Interviewer: The target is an ACB domain-containing protein: MTDQETEFKRAQEYIQKAPSNGDTSNEDKLKYYAYYKQATEGPATGKRPGVFDLVARYKYDAWAKLGKLSKEEAMAGYVKTLEQSAPEWRKYFEQTTSKL

The starting binder is this nanobody: QVQLVETGGGLVQPGGSLRLSCTASGFTQKISLMNWVRQAPGKGLEWLSGILWNTDEKYYADSVKGRFTISRDNAKNTLYLQMNSLQPDDTAVYFCAKIESTIDDHGNDTTEIIWGQGTQVTVSS

Co-folded model of the target and the binder:
């Protein structure tokens, strides 16, 4: 597993498991979704959701905007988004690692 | 906490024009779509037009495309509907509606619809 893949998986675990006060902006939530989909499924496929399916449409558009971004570039984008909002996020794993 | 108030309705002759306004109070940073919806006598709700949060992207129902124009003034928190070439079957109560949504990273997205009280538009000779 590459260093980038390791960082990406840790960032995902942080987003899923670490305590959060809900301050993540809508823009960042869309970035996390889009980078995750690109990293795991590649470029956007399927039909753009209708305007009344507001969240699904915004999620699709954010994913589609990434175009042909590579898997590794998408992983880096996910991690960078987290670093900008939670610069000390890696400390979550320093304590967890020491217990294992 | 968001309240919507429509104004600008009234009586107009066929072929005439009206401009509806919808003033919002209690602004939020949620993902949203601001909408115009109408209800003709004895009929269900008909969505007419919408404008997206932050992108100014606009949408129209085929029935009003080319005759109605949606716009907004963010400094005044006001949504507009310019209605041209009005005909008797445009007679309805016109509502402003805000669809607000939250994105949840774990799939628990939410959606709420906030309605104004409506303004009457009557097209008659």
């Amino acid at each position: 597993m590459t260093d980038q893949e390791t960082e990406f998986k840790r960032a995902q675990e942080y987003i899923q498991k670490a305590p959060s006060n809900g301050d993540t902006s809508n823009e960042d939530k869309l970035k996390y979704y889009a980078y995750y989909k690109q990293a795991t499924e590649g470029p956007a496929t399927g039909k753009r959701p209708g305007v009344f399916d507001l969240v699904a449409r915004y999620k699709y558009d954010a994913w589609a905007k990434l175009g042909k971004l590579s898997k590794e570039e998408a992983m880096a984008g996910y991690v960078k988004t987290l670093e900008q909002s939670a610069p000390e996020w890696r400390k979550y794993f320093e304590q967890t690692t020491s217990k294992l | 906490q968001v309240q919507l108030v429509e104004t600008g309705g009234g009586l107009v002759q066929p072929g005439g024009s009206l401009r509806l306004s919808c003033t919002a109070s209690g602004f939020t940073q949620k993902i949203s779509l601001m909408n115009w919806v109408r209800q003709a006598p004895g009929k269900g709700l008909e969505w007419l037009s919408g404008i997206l949060w932050n992108t100014d992207e606009k949408y129209y129902a085929d029935s009003v495309k080319g005759r109605f124009t949606i716009s907004r003034d963010n400094a005044k928190n006001t949504l507009y509907l310019q209605m041209n070439s009005l005909q008797p079957d445009d007679t309805a109560v016109y509502f402003c509606a805000k669809i607000e949504s939250t994105i949840d990273d774990h799939g628990n997205d939410t959606t709420e619809i906030i309605w104004g009280q409506g303004t009457q538009v009557t097209v008659s000779s």

All structures and outcomes here come from computation, not from experiment.

What happens with the binder substitutions N54D and H106L?

Designer: They are predicted to strengthen binding, and both enter the working design. In CDR2, N54 has no stable contact, while D54 grazes target Y58. In CDR3, H106 rests against target Q16, while L106 finds no steady partner. Binder I103 also gains contact with target N26. Neither substitution can be credited alone.

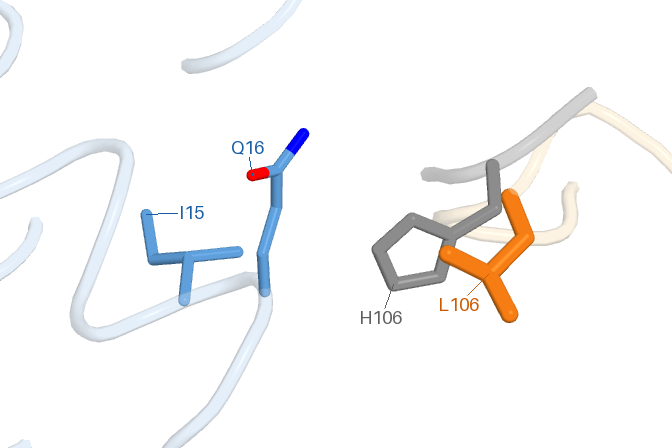
H106L, with the old side chain gray, the new one orange, and target I15 and Q16 blue. The close-ups each come from a single predicted structure, whose polar contacts are dashed; a bond that most other predictions lack is treated as absent in the text.

Interviewer: What about L52F with Y59M?

Designer: Computed binding goes down sharply. Both original CDR2 residues touch target V51, and Y59 hydrogen-bonds to target R57. The candidate has no reliable bound structure. Phenylalanine may be too bulky, or methionine's lack of a hydroxyl may matter.

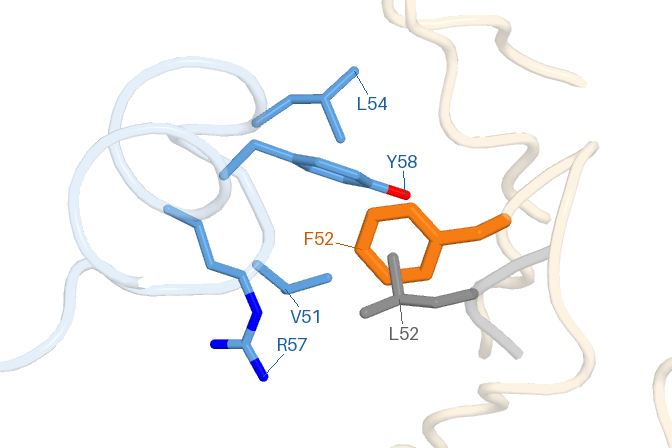
L52F beside target V51, L54, R57 and Y58.

Interviewer: How do Q29S and S101A fare?

Designer: They are predicted to be tolerated, without benefit, so the working design stands. In CDR1, Q29's backbone hydrogen bond with target N26 gives way to a faint contact. In CDR3, S101 skims target L54 and V55, whereas alanine settles against L54.

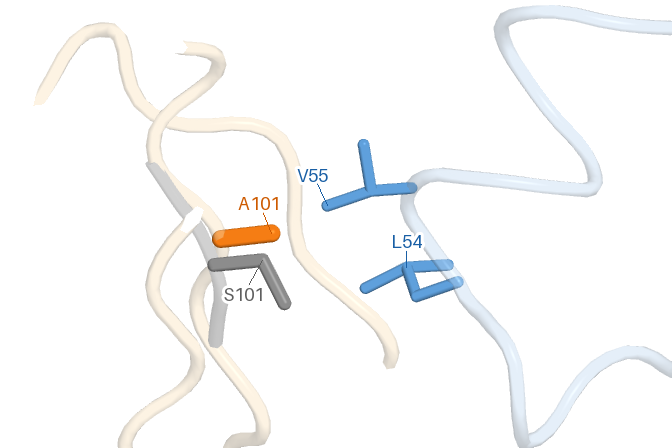
S101A near target L54 and V55.

Interviewer: And I99L together with D109E?

Designer: This pair is predicted to weaken binding and is set aside. Binder residue 99 still touches target F52, and residue 109 still touches target V55, but its salt bridge to target K59 disappears. The longer glutamate may misplace the charge. Binder Q29 and I103 also lose their contacts with target N26.

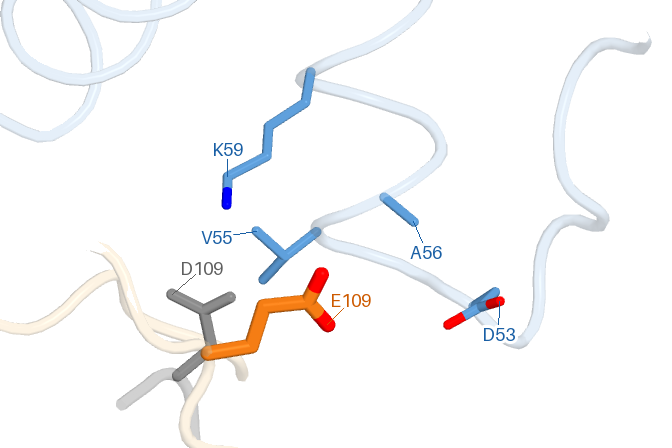
D109E with target D53, V55, A56 and K59.

Interviewer: What do L33F and I103R do?

Designer: They are predicted to be highly damaging. Binder L33 nestles against target V51, F52 and L54. Binder I103 touches target N26, K29, L30 and V55, with a backbone hydrogen bond to K29. The candidate cannot be placed with confidence. Crowding by phenylalanine and repulsion between arginine and the target lysine are both plausible.

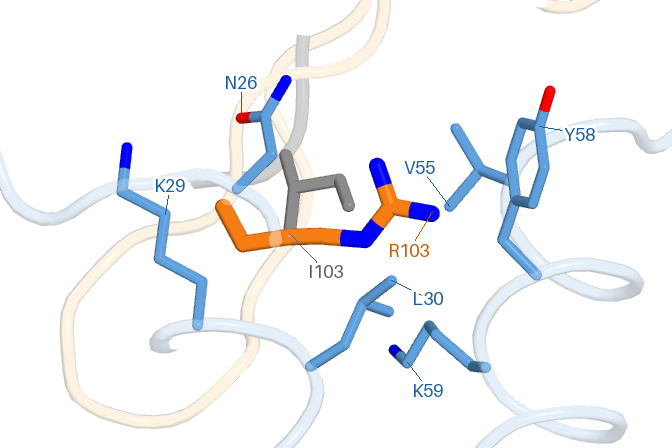
I103R among target N26, K29, L30 and V55.

Interviewer: How about T102Y and D105E?

Designer: Computed binding holds about level, and neither is kept. Binder T102 only brushes target V55, while tyrosine hydrogen-bonds to target K29. Binder D105 just reaches target T24 and K29, while glutamate lies against both and hydrogen-bonds to T24. Binder I103 loses contact with target N26, perhaps offsetting these additions.

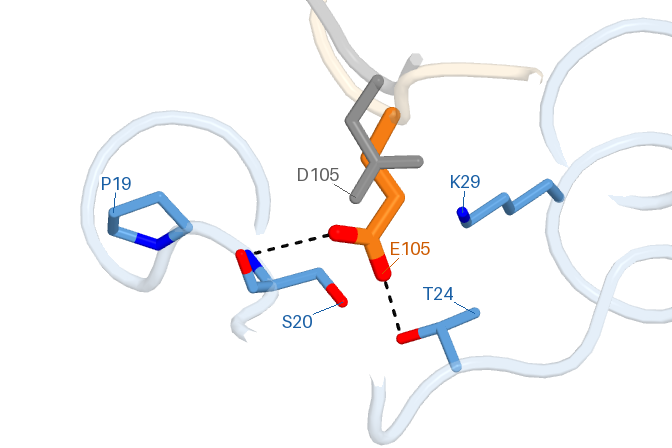
D105E alongside target P19, S20, T24 and K29.

Interviewer: What follows from I31L with S101T?

Designer: Computed binding goes down. Binder I31 touches target L54, V55 and Y58, whereas leucine keeps Y58 but shifts to N26 and L30. Threonine at 101 presses against target L54, V55 and Y58, where serine makes only light contact. At target N26, binder Q29 loses its backbone hydrogen bond, and I103 trades packing for one. The rearrangement may fit less well, though the two effects cannot be separated.

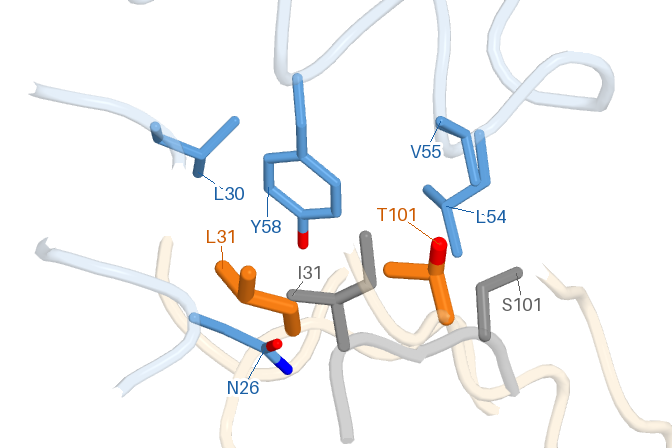
I31L and S101T with target N26, L30, L54, V55 and Y58.

Interviewer: And L52E alone?

Designer: It is predicted to be damaging. Leucine sits against target V51, while glutamate lies against target L54 and Y58. Placing a charge on this largely nonpolar surface probably costs favorable interactions with water.

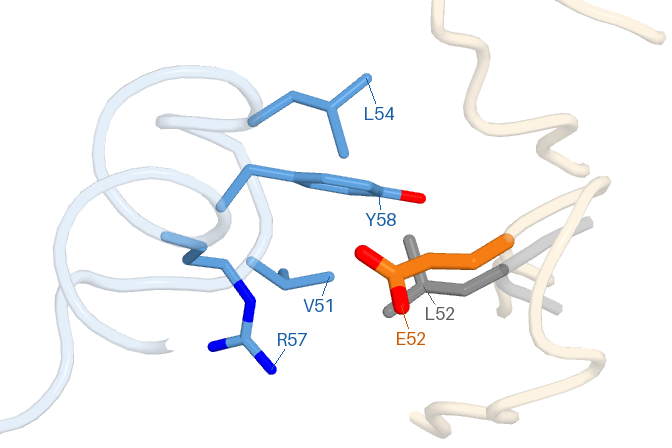
L52E near target V51, L54, R57 and Y58.

Interviewer: How does the candidate with I99V and I103Y do?

Designer: It is predicted to weaken binding greatly. Binder I99 touches target F52, and I103 fits among target N26, K29, L30 and V55, but no dependable complex emerges once they change. Valine may be too short, or tyrosine too large.

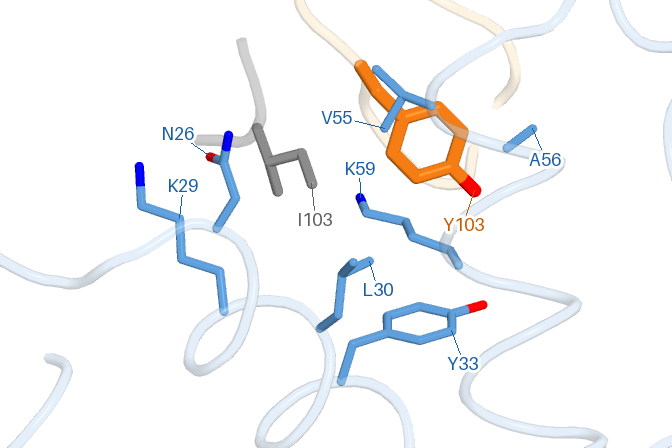
I103Y laid onto the earlier design's pose, with target N26, K29, L30 and V55.

Interviewer: What about E57D with I103S?

Designer: Computed binding goes down steeply. Binder E57 forms a salt bridge with target R57, which the shorter aspartate may struggle to reach. Serine removes most of the nonpolar surface that I103 offers target K29, L30 and their neighbors. Either could be responsible, and the new contacts are too uncertain to describe.

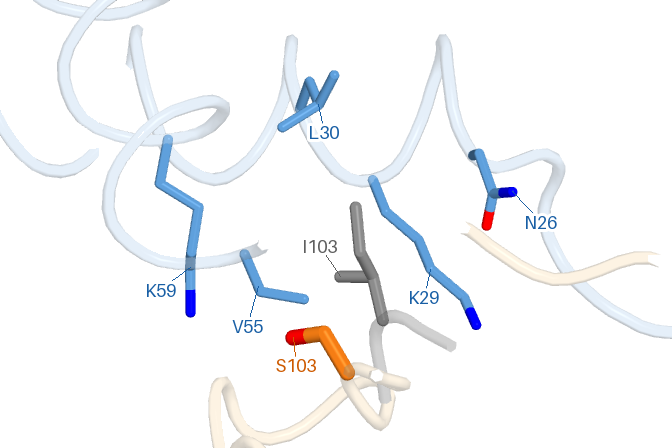
I103S beside target N26, K29, L30, V55 and K59.

Interviewer: What does D109M do?

Designer: This substitution is predicted to be severely damaging. Aspartate touches target V55 and pairs with target K59, while the methionine candidate has no trustworthy placement. Together with the glutamate result, this suggests a need for a precisely positioned negative charge.

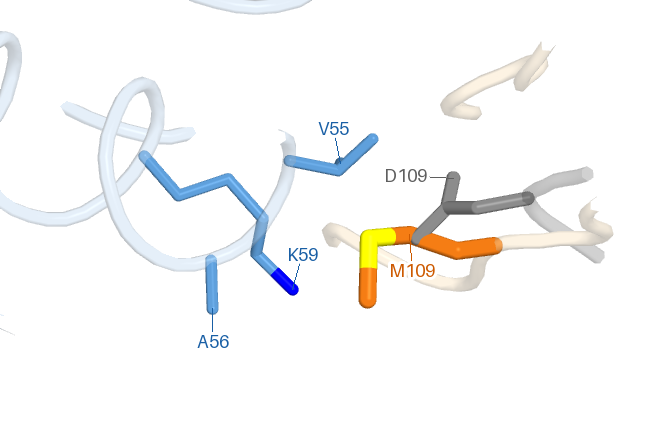
D109M near target V55, A56 and K59.

Interviewer: And E57Q?

Designer: Computed binding goes far down, leaving no convincing complex. Glutamine is about the size of glutamate but neutral, so the lost salt bridge to target R57 is the likely cause.

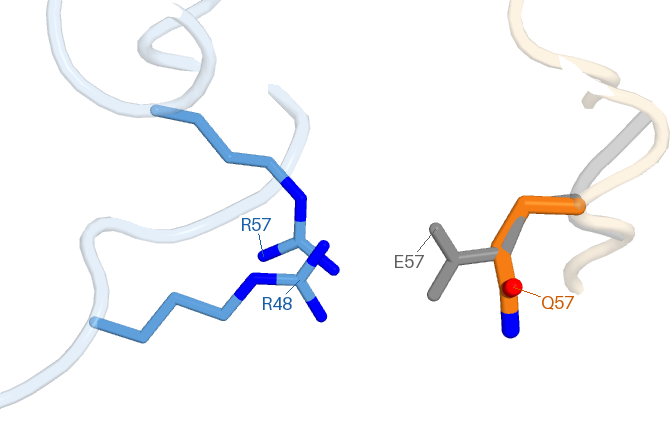
E57Q overlaid on the earlier design's pose, with target R48 and R57.

Interviewer: How does L52S compare with the working design?

Designer: It is predicted to weaken binding. Leucine contacts target V51, and where serine would sit is uncertain. A small polar side chain probably covers this hydrophobic patch poorly.

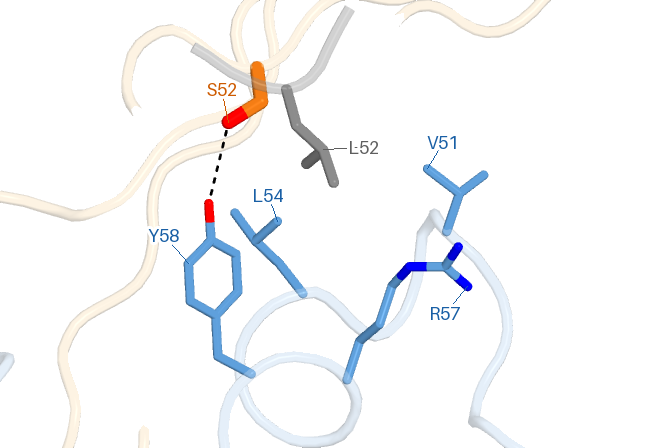
L52S with target V51, L54, R57 and Y58.

Interviewer: What happens with S101F?

Designer: It is predicted to be very damaging. Serine lightly touches target L54 and V55, and the phenylalanine candidate yields no reliable arrangement. There seems to be too little room for an aromatic ring, despite the nonpolar neighbors.

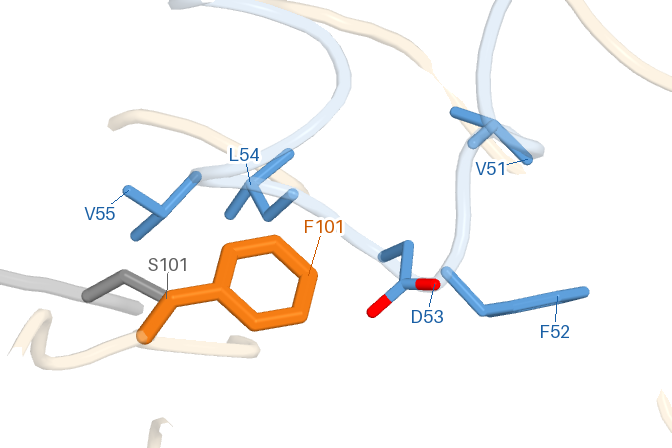
S101F placed on the earlier design's pose, near target V51, F52, L54 and V55.

Interviewer: What about D105L?

Designer: Computed binding goes up, and L105 joins the working design. Aspartate scarcely reaches target T24 and K29, whereas leucine lies against target I15, N21, K29 and Y32. Covering the isoleucine, the aromatic ring and lysine's hydrocarbon stem probably outweighs binder I103's lost contact with target V55. That would also fit the lack of benefit in the candidate with charged glutamate here.

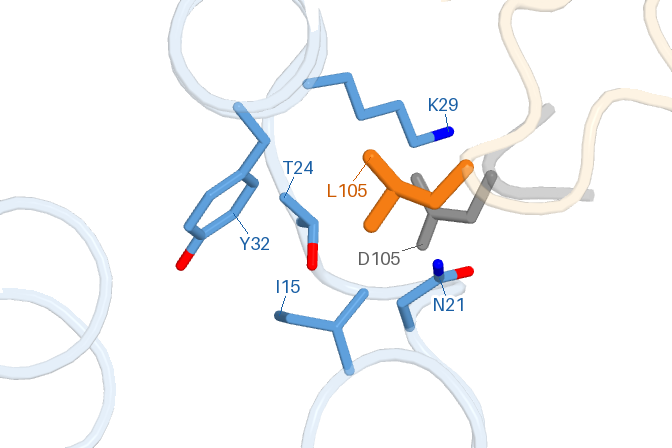
D105L among target I15, N21, T24, K29 and Y32.

Interviewer: And L52I combined with I99L?

Designer: The pair is predicted to be advantageous, and both are carried forward. Binder residue 52 keeps target V51 and adds L54, while residue 99 loosens its contact with target F52. Binder S101 settles against target V55. However, binder Q29 loses its backbone hydrogen bond to target N26, and D54 no longer touches or hydrogen-bonds to target Y58. Isoleucine's branching may suit the patch, but no candidate isolates either substitution.

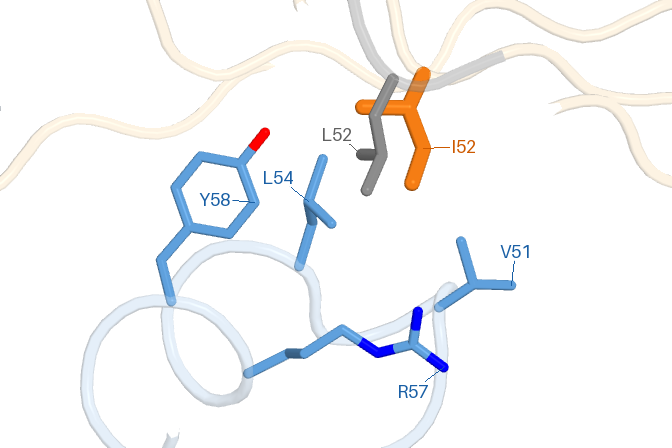
L52I beside target V51, L54, R57 and Y58.

Interviewer: How does G107Y fare?

Designer: It is predicted to weaken binding, so glycine stays. G107 makes a backbone hydrogen bond to target K59. Tyrosine instead leans on target Y33, and binder S101 loses contact with target V55. Glycine may allow a loop shape that tyrosine disfavors.

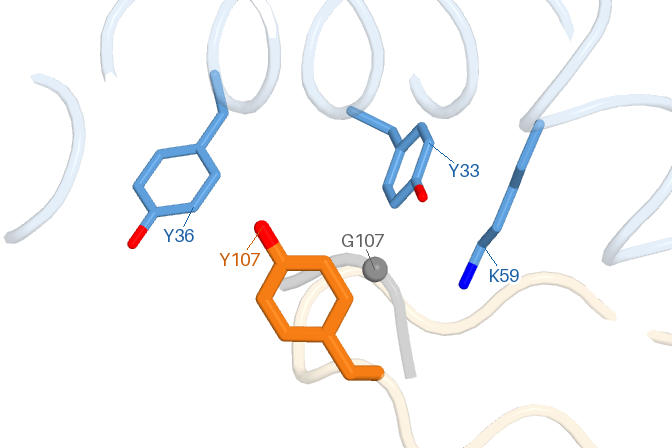
G107Y with target Y33, Y36 and K59.

Interviewer: What does S101A do by itself?

Designer: Computed binding is essentially unchanged, and serine stays. Serine rests against target V55, while alanine only grazes L54 and V55. Binder Q29 regains its backbone hydrogen bond to target N26, binder L33 picks up target L54, and binder I52 exchanges target L54 for Y58. These shifts appear to balance.

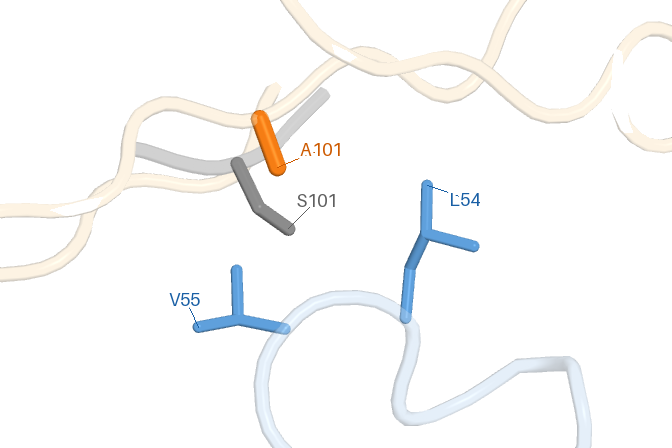
S101A beside target L54 and V55.

Interviewer: Which design comes out best overall?

Designer: The one carrying L52I, N54D, I99L, D105L and H106L. Together they are predicted to strengthen binding greatly over the start, with moderate confidence in the modelled interface.

Its sequence is: QVQLVETGGGLVQPGGSLRLSCTASGFTQKISLMNWVRQAPGKGLEWLSGIIWDTDEKYYADSVKGRFTISRDNAKNTLYLQMNSLQPDDTAVYFCAKLESTIDLLGNDTTEIIWGQGTQVTVSS

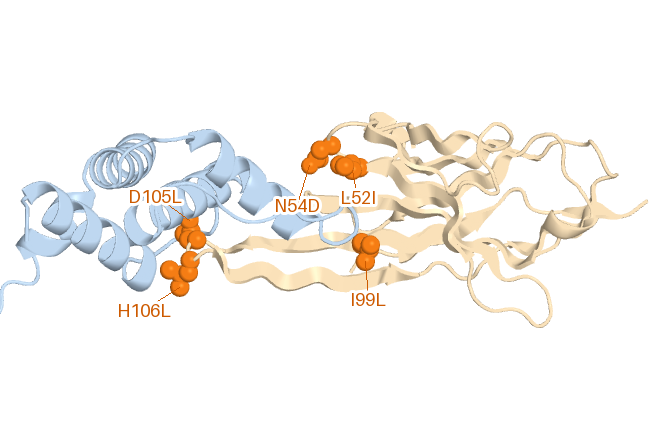
The final complex, with the target pale blue, the binder pale orange, and side chains that differ from the start as orange spheres.

Interviewer: What does this target want from a binder?

Designer: The predictions favor hydrophobic coverage of target V51, F52, L54 and Y58, supplied by binder I31, L33, W47, I52 and Y59, with Y59 also hydrogen-bonding to target R57. In CDR3 they favor leucine at 105, against target I15, K29 and Y32, while neighboring L106 now touches target Q16. Isoleucine appears to suit position 103, against target K29 and L30, although every replacement there comes with a second substitution.

They also favor two binder acids: D109, paired with target K59, and E57, whose earlier salt bridge to target R57 seems important even though it is not among the final design's steady contacts.

Elsewhere in the binder, the predictions favor keeping 101 small, as serine or alanine, and 107 as glycine. They argue against aromatic rings at those two positions, polar or charged side chains at 52, and neutralizing either acid.